# Substitutions in a nanobody against a DUF6247 family protein

The target is a DUF6247 family protein from Nocardiopsis.

Target sequence: MGEPLFDEPGRALIEQPPPNVAALRAAVAQIAPSRLPEFHSHLAEATTNAESTGSLAPIRAFTHHWSTVVAITRFPERESRLRELEAVVDSGSPDSRAAIKEIQALLAQAETDAGL

Starting nanobody, numbered sequentially along the chain: QVQLQESGGGLVQAGGSLRLSCAASGSISSHTFMGWYRQAPGKQRELLASINSRGRTLYADSVKDRFTISRDNAKNTVYLQINSLKPEDTAVYYCNSLTFNEDGPAAEYWGQGTQVTVSS

The predicted pose of the binder on its target:
Amino acid sequence: MGEPLFDEPGRALIEQPPPNVAALRAAVAQIAPSRLPEFHSHLAEATTNAESTGSLAPIRAFTHHWSTVVAITRFPERESRLRELEAVVDSGSPDSRAAIKEIQALLAQAETDAGL
Amino acid sequence: QVQLQESGGGLVQAGGSLRLSCAASGSISSHTFMGWYRQAPGKQRELLASINSRGRTLYADSVKDRFTISRDNAKNTVYLQINSLKPEDTAVYYCNSLTFNEDGPAAEYWGQGTQVTVSS
Repeated sequence: MGEPLFDEPGRALIEQPPPNVAALRAAVAQIAPSRLPEFHSHLAEATTNAESTGSLAPIRAFTHHWSTVVAITRFPERESRLRELEAVVDSGSPDSRAAIKEIQALLAQAETDAGL
Repeated sequence: QVQLQESGGGLVQAGGSLRLSCAASGSISSHTFMGWYRQAPGKQRELLASINSRGRTLYADSVKDRFTISRDNAKNTVYLQINSLKPEDTAVYYCNSLTFNEDGPAAEYWGQGTQVTVSS
């Protein structure tokens, strides 16, 4: 059985949402509902910080972070690969150099996919 | 959330030594990995050394006999001792952090860099 190579992107669970709170909440609710409490807690903190500083910067940081999370999570094979690479680096394996480079590439691709 | 501040760079004569420091502040998880990179003009940034949360180290072959990475977890600081410096070691040296947590993807942070210039 000839499956595509493991490095090929699989089918995304959802399209990448636009970087706003409502769209990101809907995405998280759909593909990673167990993370909704974290999402809401972070949003409350970002909102409080925006109010106290009079700046939208905390909200933009919030949407940047969660857009990146969704960009990774929407591809189950990419999220699984990232966890595997984290374990390689954590173990101190001789493969750690290559693993670090791949982690960095995955994070960079997630930001690109999110339009960041 | 994490800020990295490098220090210890400067001008040094060939054969000399410097100790670079990278102080981390902000939210630091127990799974933080720290590394040192350098970038010379016109070259790609290269990983020199890294240290994981348990103290395990990794070195580039080009520097493994001359550079030593260490960390002081109480101060959230990572050091790079750079010995037997050569003019080709002239570069901006950057601290990097890969922060992991139990229920989220990695986050990457960079410092602003510190210049090391080695004169012949």

All structures and binding outcomes described here are inferred by computation rather than measured.

## Trial 1: F33Y/L98Y

With F33Y/L98Y, binding is predicted to be far looser than in the starting design. The binder's Phe33, in CDR1, rests on target Val89, and its Leu98, in CDR3, on target Ile103. The variant cannot be placed reliably. Polar hydroxyls may suit these hydrophobic partners poorly, but the two effects cannot be separated. The starting design stays.

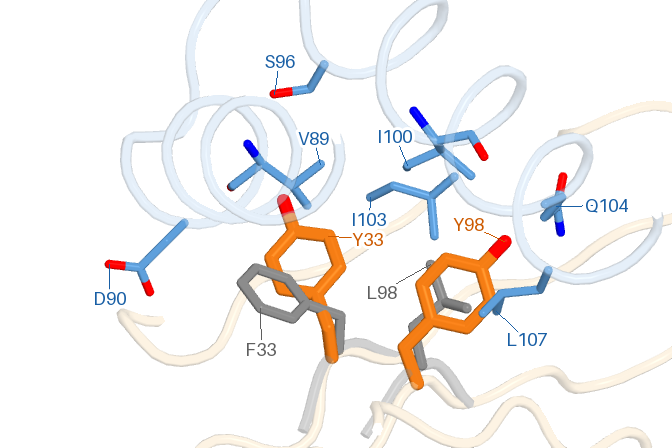
F33Y/L98Y overlaid on the earlier pose near target Val89 and Ile103, with old side chains gray, new ones orange and target residues blue. Only one of the repeated predictions is pictured each time, with dashes for its possible hydrogen bonds; some don't hold up in repeat predictions, and the text doesn't count them.

## Trial 2: S50D/P105V

Against the target, the S50D/P105V form is predicted to perform far worse than the starting design. Binder Ser50, in CDR2, grazes target Ile100, while Pro105, in CDR3, lies against target Val69 and Ile72. No dependable pose emerges. A carboxylate beside an isoleucine could be costly, as could losing proline's backbone restraint. Neither substitution is kept.

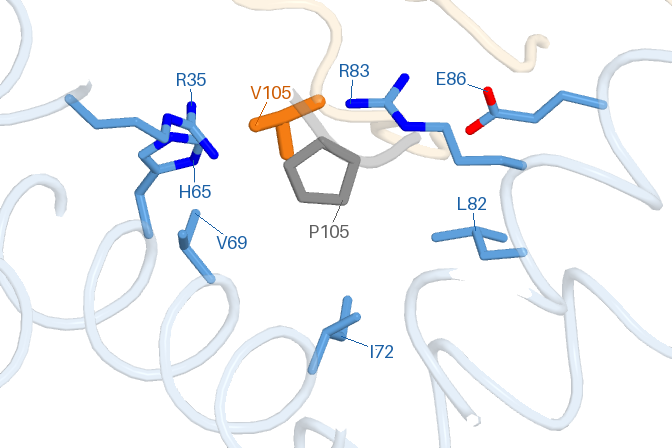
P105V overlaid on the earlier pose, near target Val69 and Ile72.

## Trial 3: N96P

The computed outcome of N96P is a large loss of binding, and it is discarded. Binder Asn96, at the base of CDR3, only brushes target Gln104, which explains little, and the variant has no trustworthy pose. Proline lacks a backbone amide hydrogen and may distort the strand that supports the loop.

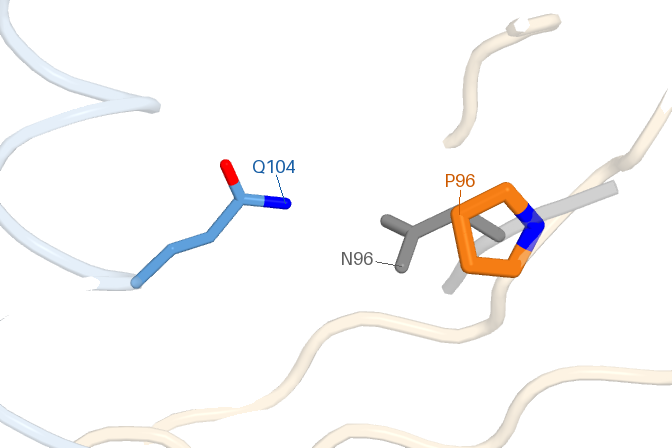
N96P overlaid on the earlier pose, beside target Gln104.

## Trial 4: P105K

The P105K mutant is predicted to be strongly affinity-reducing, so the starting design stands. Binder Pro105 normally meets target Val69 and Ile72, whereas the lysine variant finds no convincing placement. A positive charge is plausibly unwelcome on this hydrophobic patch, especially with target Arg35 nearby.

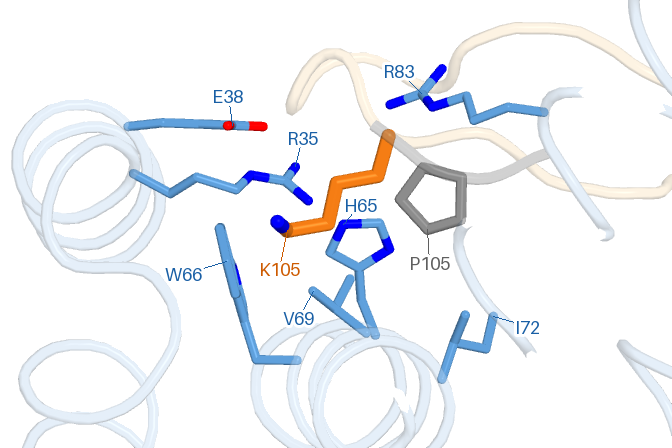
P105K overlaid on the earlier pose, near target Arg35, Val69 and Ile72.

## Trial 5: F100M/A106E

With F100M/A106E, the nanobody is expected to bind far more loosely than the starting design. In CDR3, Phe100 presses against target Glu86 and Ile103, and Ala106 lightly touches target Leu82, Glu86, Ile103 and Leu107. The variant's pose is uncertain. Removing the ring, or crowding an acid into hydrophobic and acidic surroundings, could each be responsible. Both substitutions are dropped.

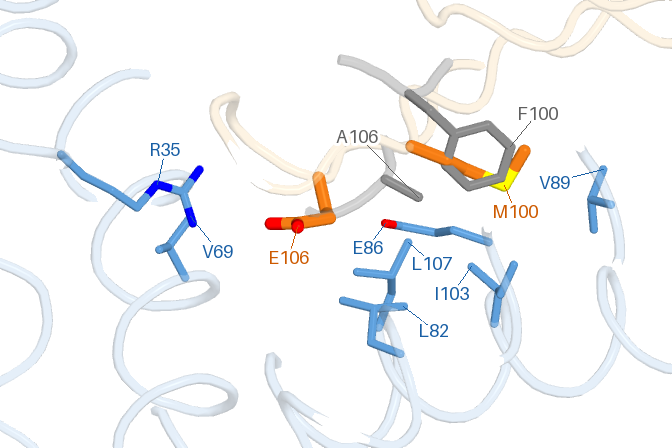
F100M/A106E among target Leu82, Glu86, Ile103 and Leu107.

## Trial 6: R56Y

The R56Y form is predicted to perform better against the target than the starting design. In CDR2, Arg56 hydrogen-bonds to the backbone of target Ser91 and leans on target Gly92. Tyrosine gives up that bond but lies against both residues, and binder Asp103 gains contact with target Ser34. Glycine leaves the backbone exposed, which may suit a flat ring. This variant becomes the best design so far.

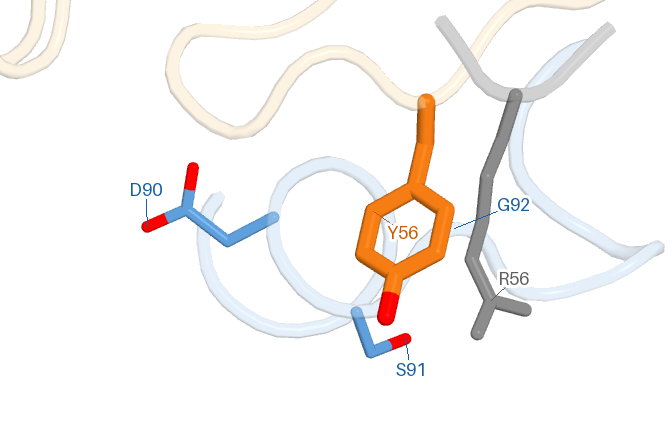
R56Y beside target Asp90, Ser91 and Gly92.

## Trial 7: L98F/D103T

The predicted outcome of L98F/D103T is a loss of binding relative to the best design so far, and neither is kept. Binder Leu98 contacts target Ile103, while phenylalanine also reaches target Ile100, Gln104 and Leu107. In CDR3, Thr103 loses the aspartate's hydrogen bond to target Ser34 and retains only glancing contacts. Broader packing does not ensure improvement, even with a new hydrogen bond from binder Gln1 to target His42.

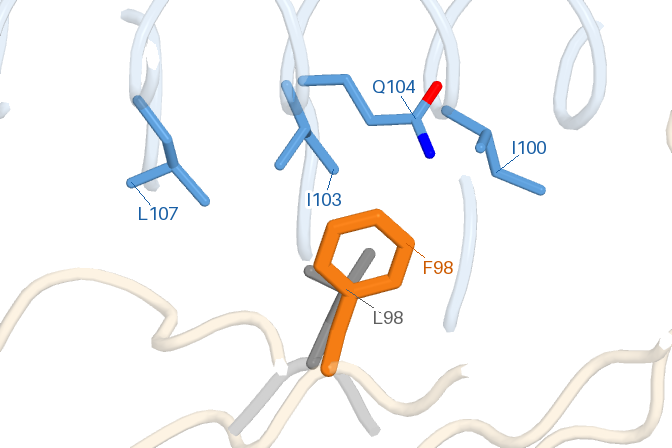
L98F among target Ile100, Ile103, Gln104 and Leu107.

## Trial 8: H31S/Y109F

Computation classes H31S/Y109F as affinity-reducing, and the pair is set aside. His31 in CDR1 skims target Glu86, and Tyr109 in CDR3 skims target His65. Neither replacement holds a steady contact. Binder Leu58 and Asp103 also lose their packing against target Ser96 and Ser34, respectively, suggesting that peripheral residues influence how the whole binder sits.

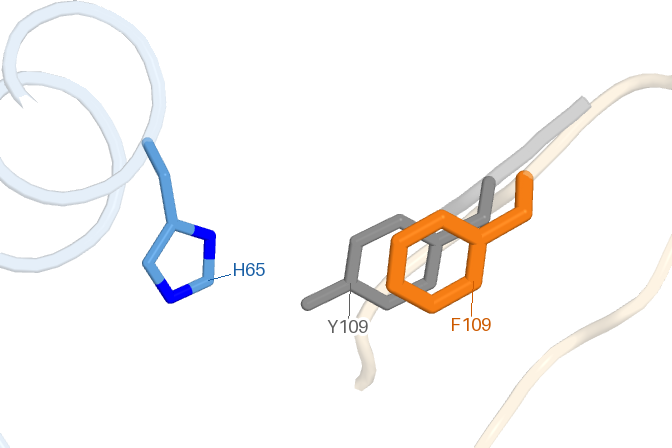
Y109F near target His65.

## Trial 9: D103T

With D103T alone, predicted binding is on a par with the best design so far. The binder exchanges aspartate's hydrogen bond and packing with target Ser34 for threonine's packing against target Arg35. This apparently even trade points to L98F as the likelier liability in trial 7, perhaps through crowding. The binder keeps Asp103.

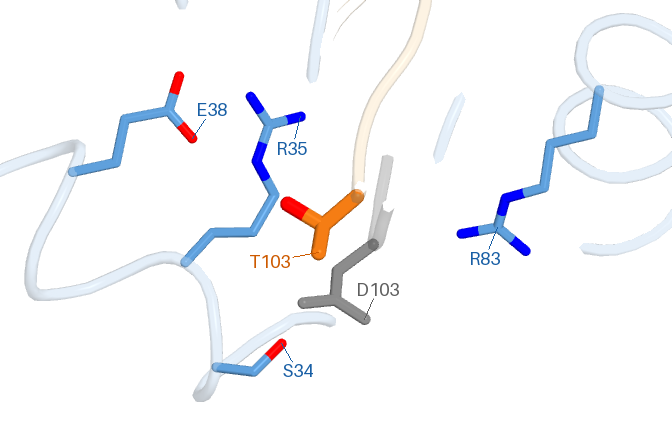
D103T near target Ser34, Arg35, Glu38 and Arg83.

## Trial 10: Y56Q/F100V

The Y56Q/F100V form is modelled as performing far worse than the best design so far. Binder Gln56 merely grazes target Ser91 and Gly92, which tyrosine covers. Binder Val100 still meets target Glu86 but falls short of target Ile103. Losing either ring could matter, and neither substitution is adopted.

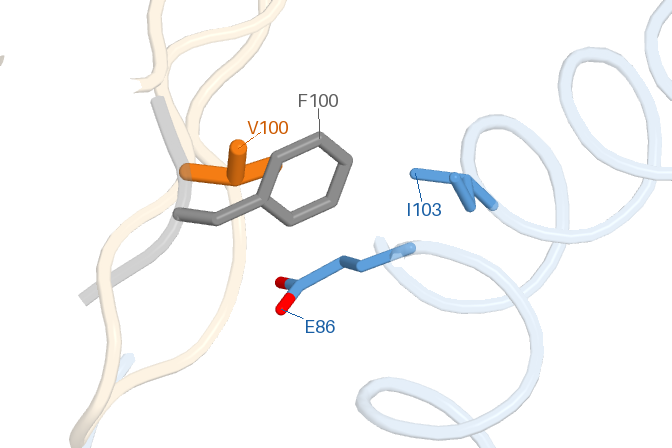
F100V beside target Glu86 and Ile103.

## Trial 11: L98V/N101L

The expected outcome of L98V/N101L is a large loss of binding, so both are discarded. The shorter binder Val98 hardly reaches target Ile103. In CDR3, Leu101 settles against target Arg35, which asparagine only brushes, while Asp103 loses its packing with target Ser34. Looser hydrophobic packing may be the cause, or a nonpolar side chain among charged neighbours.

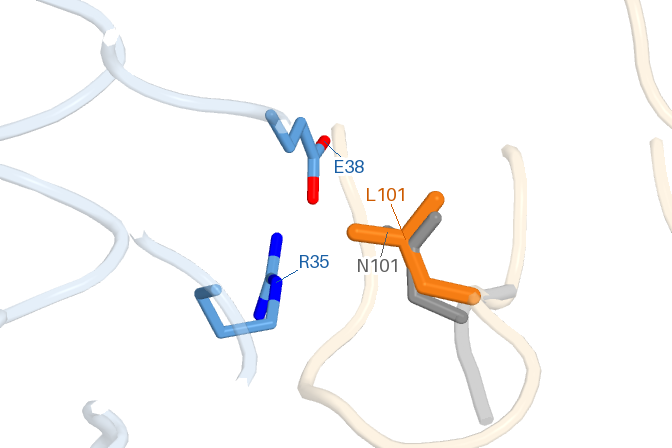
N101L beside target Arg35 and Glu38.

## Trial 12: P105F

The P105F mutant is predicted to be affinity-enhancing and becomes the best design so far, retaining R56Y. In place of proline's contacts with target Val69 and Ile72, binder Phe105 meets target Leu107, and a backbone hydrogen bond links it to target Arg35.

Binder Asn101 also gains a hydrogen bond to target Glu38, and binder Leu47 and Asp103 now rest against target Ile100 and Arg35, respectively. A larger hydrophobic residue with a freer backbone may let CDR3 seat better, without the charge that lysine brings.

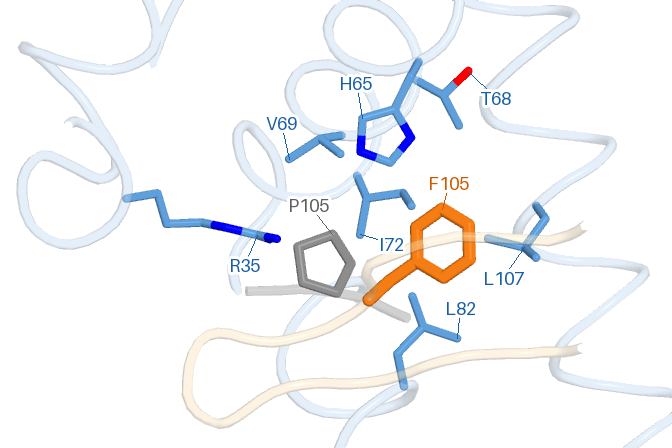
P105F among target Arg35, Val69, Ile72 and Leu107.

## Trial 13: F100M

With F100M, modelled binding is far looser than in the best design so far. Binder Met100 touches target Leu82 and Glu86 but loses target Ile103, and the hydrogen bond from binder Asn101 to target Glu38 disappears. Made alone, this substitution suggests that hydrophobicity is insufficient here and the ring's shape matters. The binder keeps Phe100.

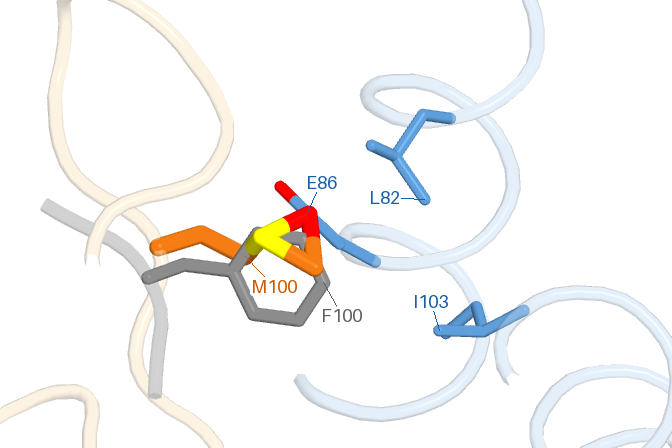
F100M near target Leu82, Glu86 and Ile103.

## Trial 14: D103E

The D103E form is predicted to perform on a par with the best design so far, and is not adopted. Both acids hydrogen-bond to target Ser34, lie against target Arg35 and make a backbone hydrogen bond with target Arg83. Glutamate adds packing with the serine and avoids aspartate's close approach to target Glu38, without evident benefit.

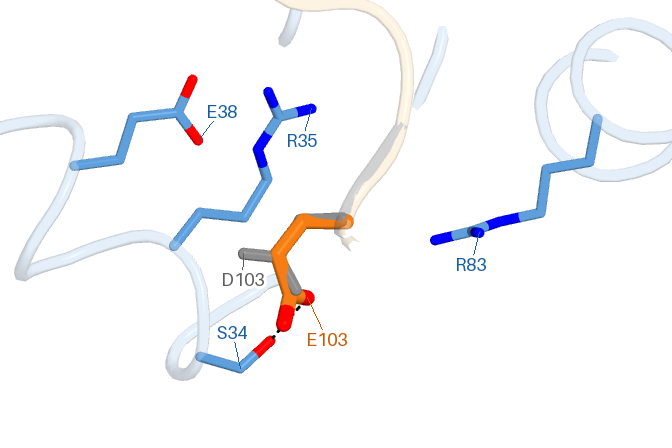
D103E near target Ser34, Arg35, Glu38 and Arg83.

## Trial 15: F105I

The computed outcome of F105I is no real change in binding, so the binder retains Phe105. Isoleucine trades the backbone hydrogen bond to target Arg35 and the contact with target Leu107 for packing against target Arg35, Val69, Ile72 and Glu79. Other contacts are both gained and lost. This site seems to accept sizeable hydrophobic side chains of different shapes.

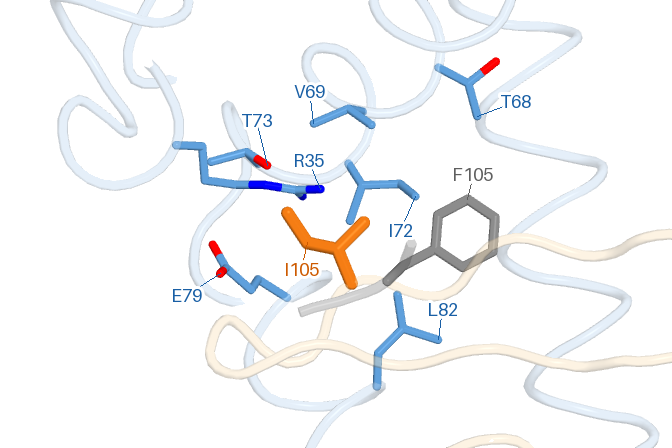
F105I among target Arg35, Val69, Ile72 and Glu79.

## Trial 16: N52R

Modelling classes N52R as strongly affinity-reducing, and it is dropped. In CDR2, Asn52 hydrogen-bonds to the backbone of target Val89 and Asp90. The variant adopts a different pose, with the arginine hydrogen-bonded to target Gln104, against target Leu107 and salt-bridged to target Glu111. Arginine is probably too long to reproduce the original backbone contacts.

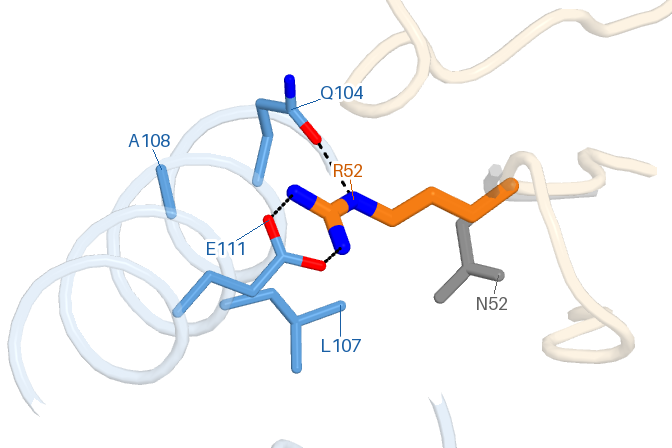
N52R with the old binder overlaid on the new pose, near target Gln104, Leu107 and Glu111.

## Trial 17: F33V/A107E

With F33V/A107E, binding is expected to be looser than in the best design so far, and neither is kept. Binder Phe33 spans target Glu86, Val89 and Asp90, whereas valine reaches only Val89. In CDR3, Glu107 hydrogen-bonds to target His65, which alanine scarcely touches, but binder Asn101 and Phe105 lose their hydrogen bonds. Either the smaller CDR1 footprint or the altered CDR3 contacts could account for the result.

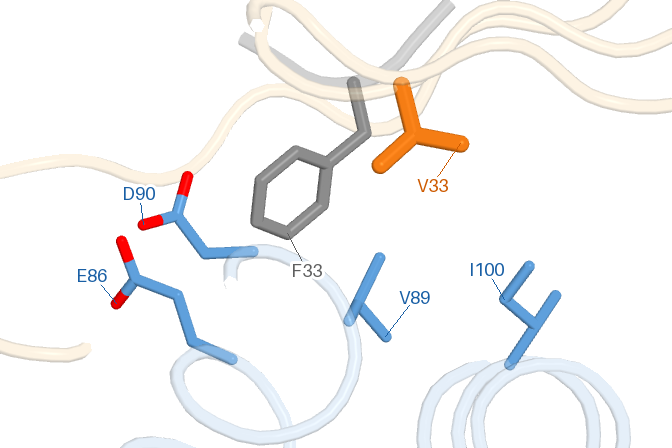
F33V near target Glu86, Val89 and Asp90.

## Trial 18: F33K

The F33K form is predicted to perform far worse than the best design so far, and is discarded. Binder Phe33 covers target Glu86, Val89 and Asp90, but lysine yields no reliable pose. Despite its two acids, this surface appears to favor a broad nonpolar face over an opposite charge.

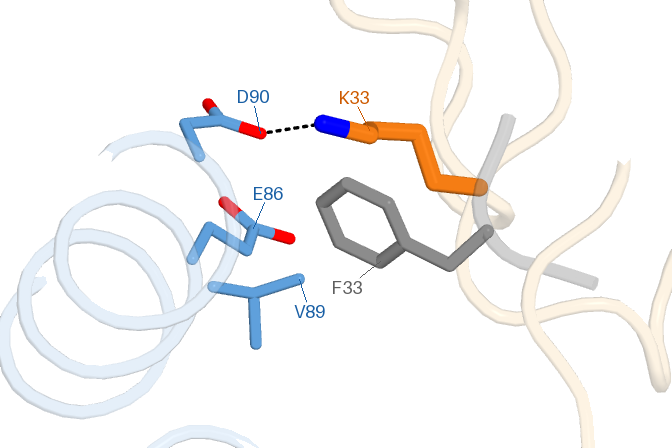
F33K near target Glu86, Val89 and Asp90.

## Trial 19: R54K/E108Q

The predicted outcome of R54K/E108Q is a gain in binding over the best design so far, and both are carried forward. Lys54 in CDR2 preserves arginine's salt bridge to target Asp90, and Gln108 in CDR3 preserves glutamate's hydrogen bond to target Gln104. These contacts do not explain the gain, and neither substitution can be credited alone.

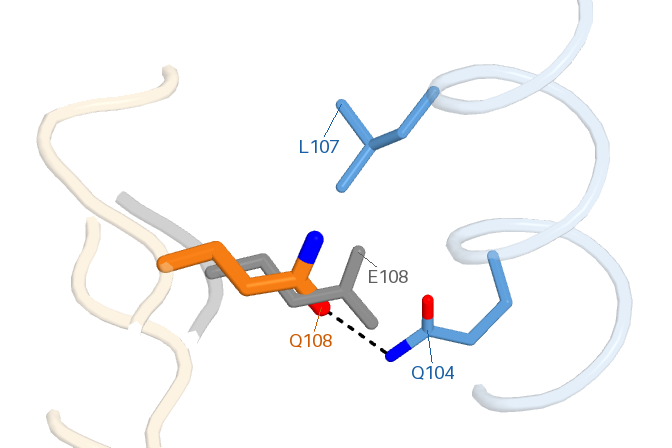
E108Q beside target Gln104 and Leu107.

## The design with R54K/R56Y/P105F/E108Q

The best design overall has a confidently modelled interface and is predicted to bind far better than the starting nanobody.

Final sequence: QVQLQESGGGLVQAGGSLRLSCAASGSISSHTFMGWYRQAPGKQRELLASINSKGYTLYADSVKDRFTISRDNAKNTVYLQINSLKPEDTAVYYCNSLTFNEDGFAAQYWGQGTQVTVSS

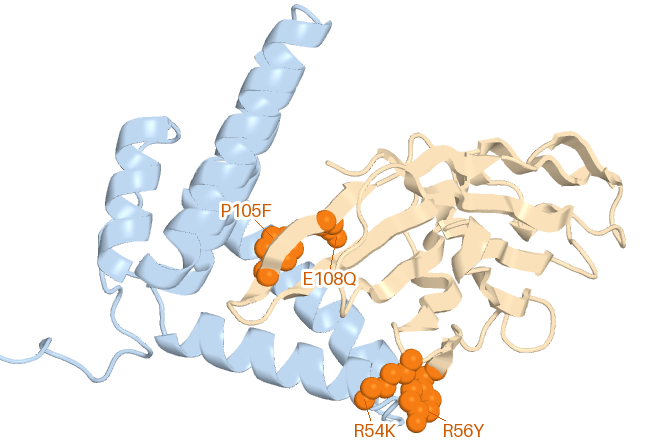
The final complex, with the target pale blue, the binder pale orange and the side chains of R54K/R56Y/P105F/E108Q as orange spheres.

## What the target wants from a binder

The predictions favor well-fitted hydrophobic packing: binder Phe33 over target Val89, and binder Leu98 and Phe100 against target Ile103. The case for leucine rests only on paired substitutions. They also favor tyrosine at binder position 56, against target Ser91 and Gly92, and phenylalanine or isoleucine at position 105.

The favored polar contacts join binder Asn52 to the backbone of target Val89 and Asp90, binder Lys54 to target Asp90, and binder Tyr37 and Gln108 to target Gln104. Binder position 103 is tolerant, accepting aspartate, glutamate or threonine.

In the binder, the predictions argue against lysine at 33 or 105, arginine at 52, proline at 96 and removal of the ring at 100.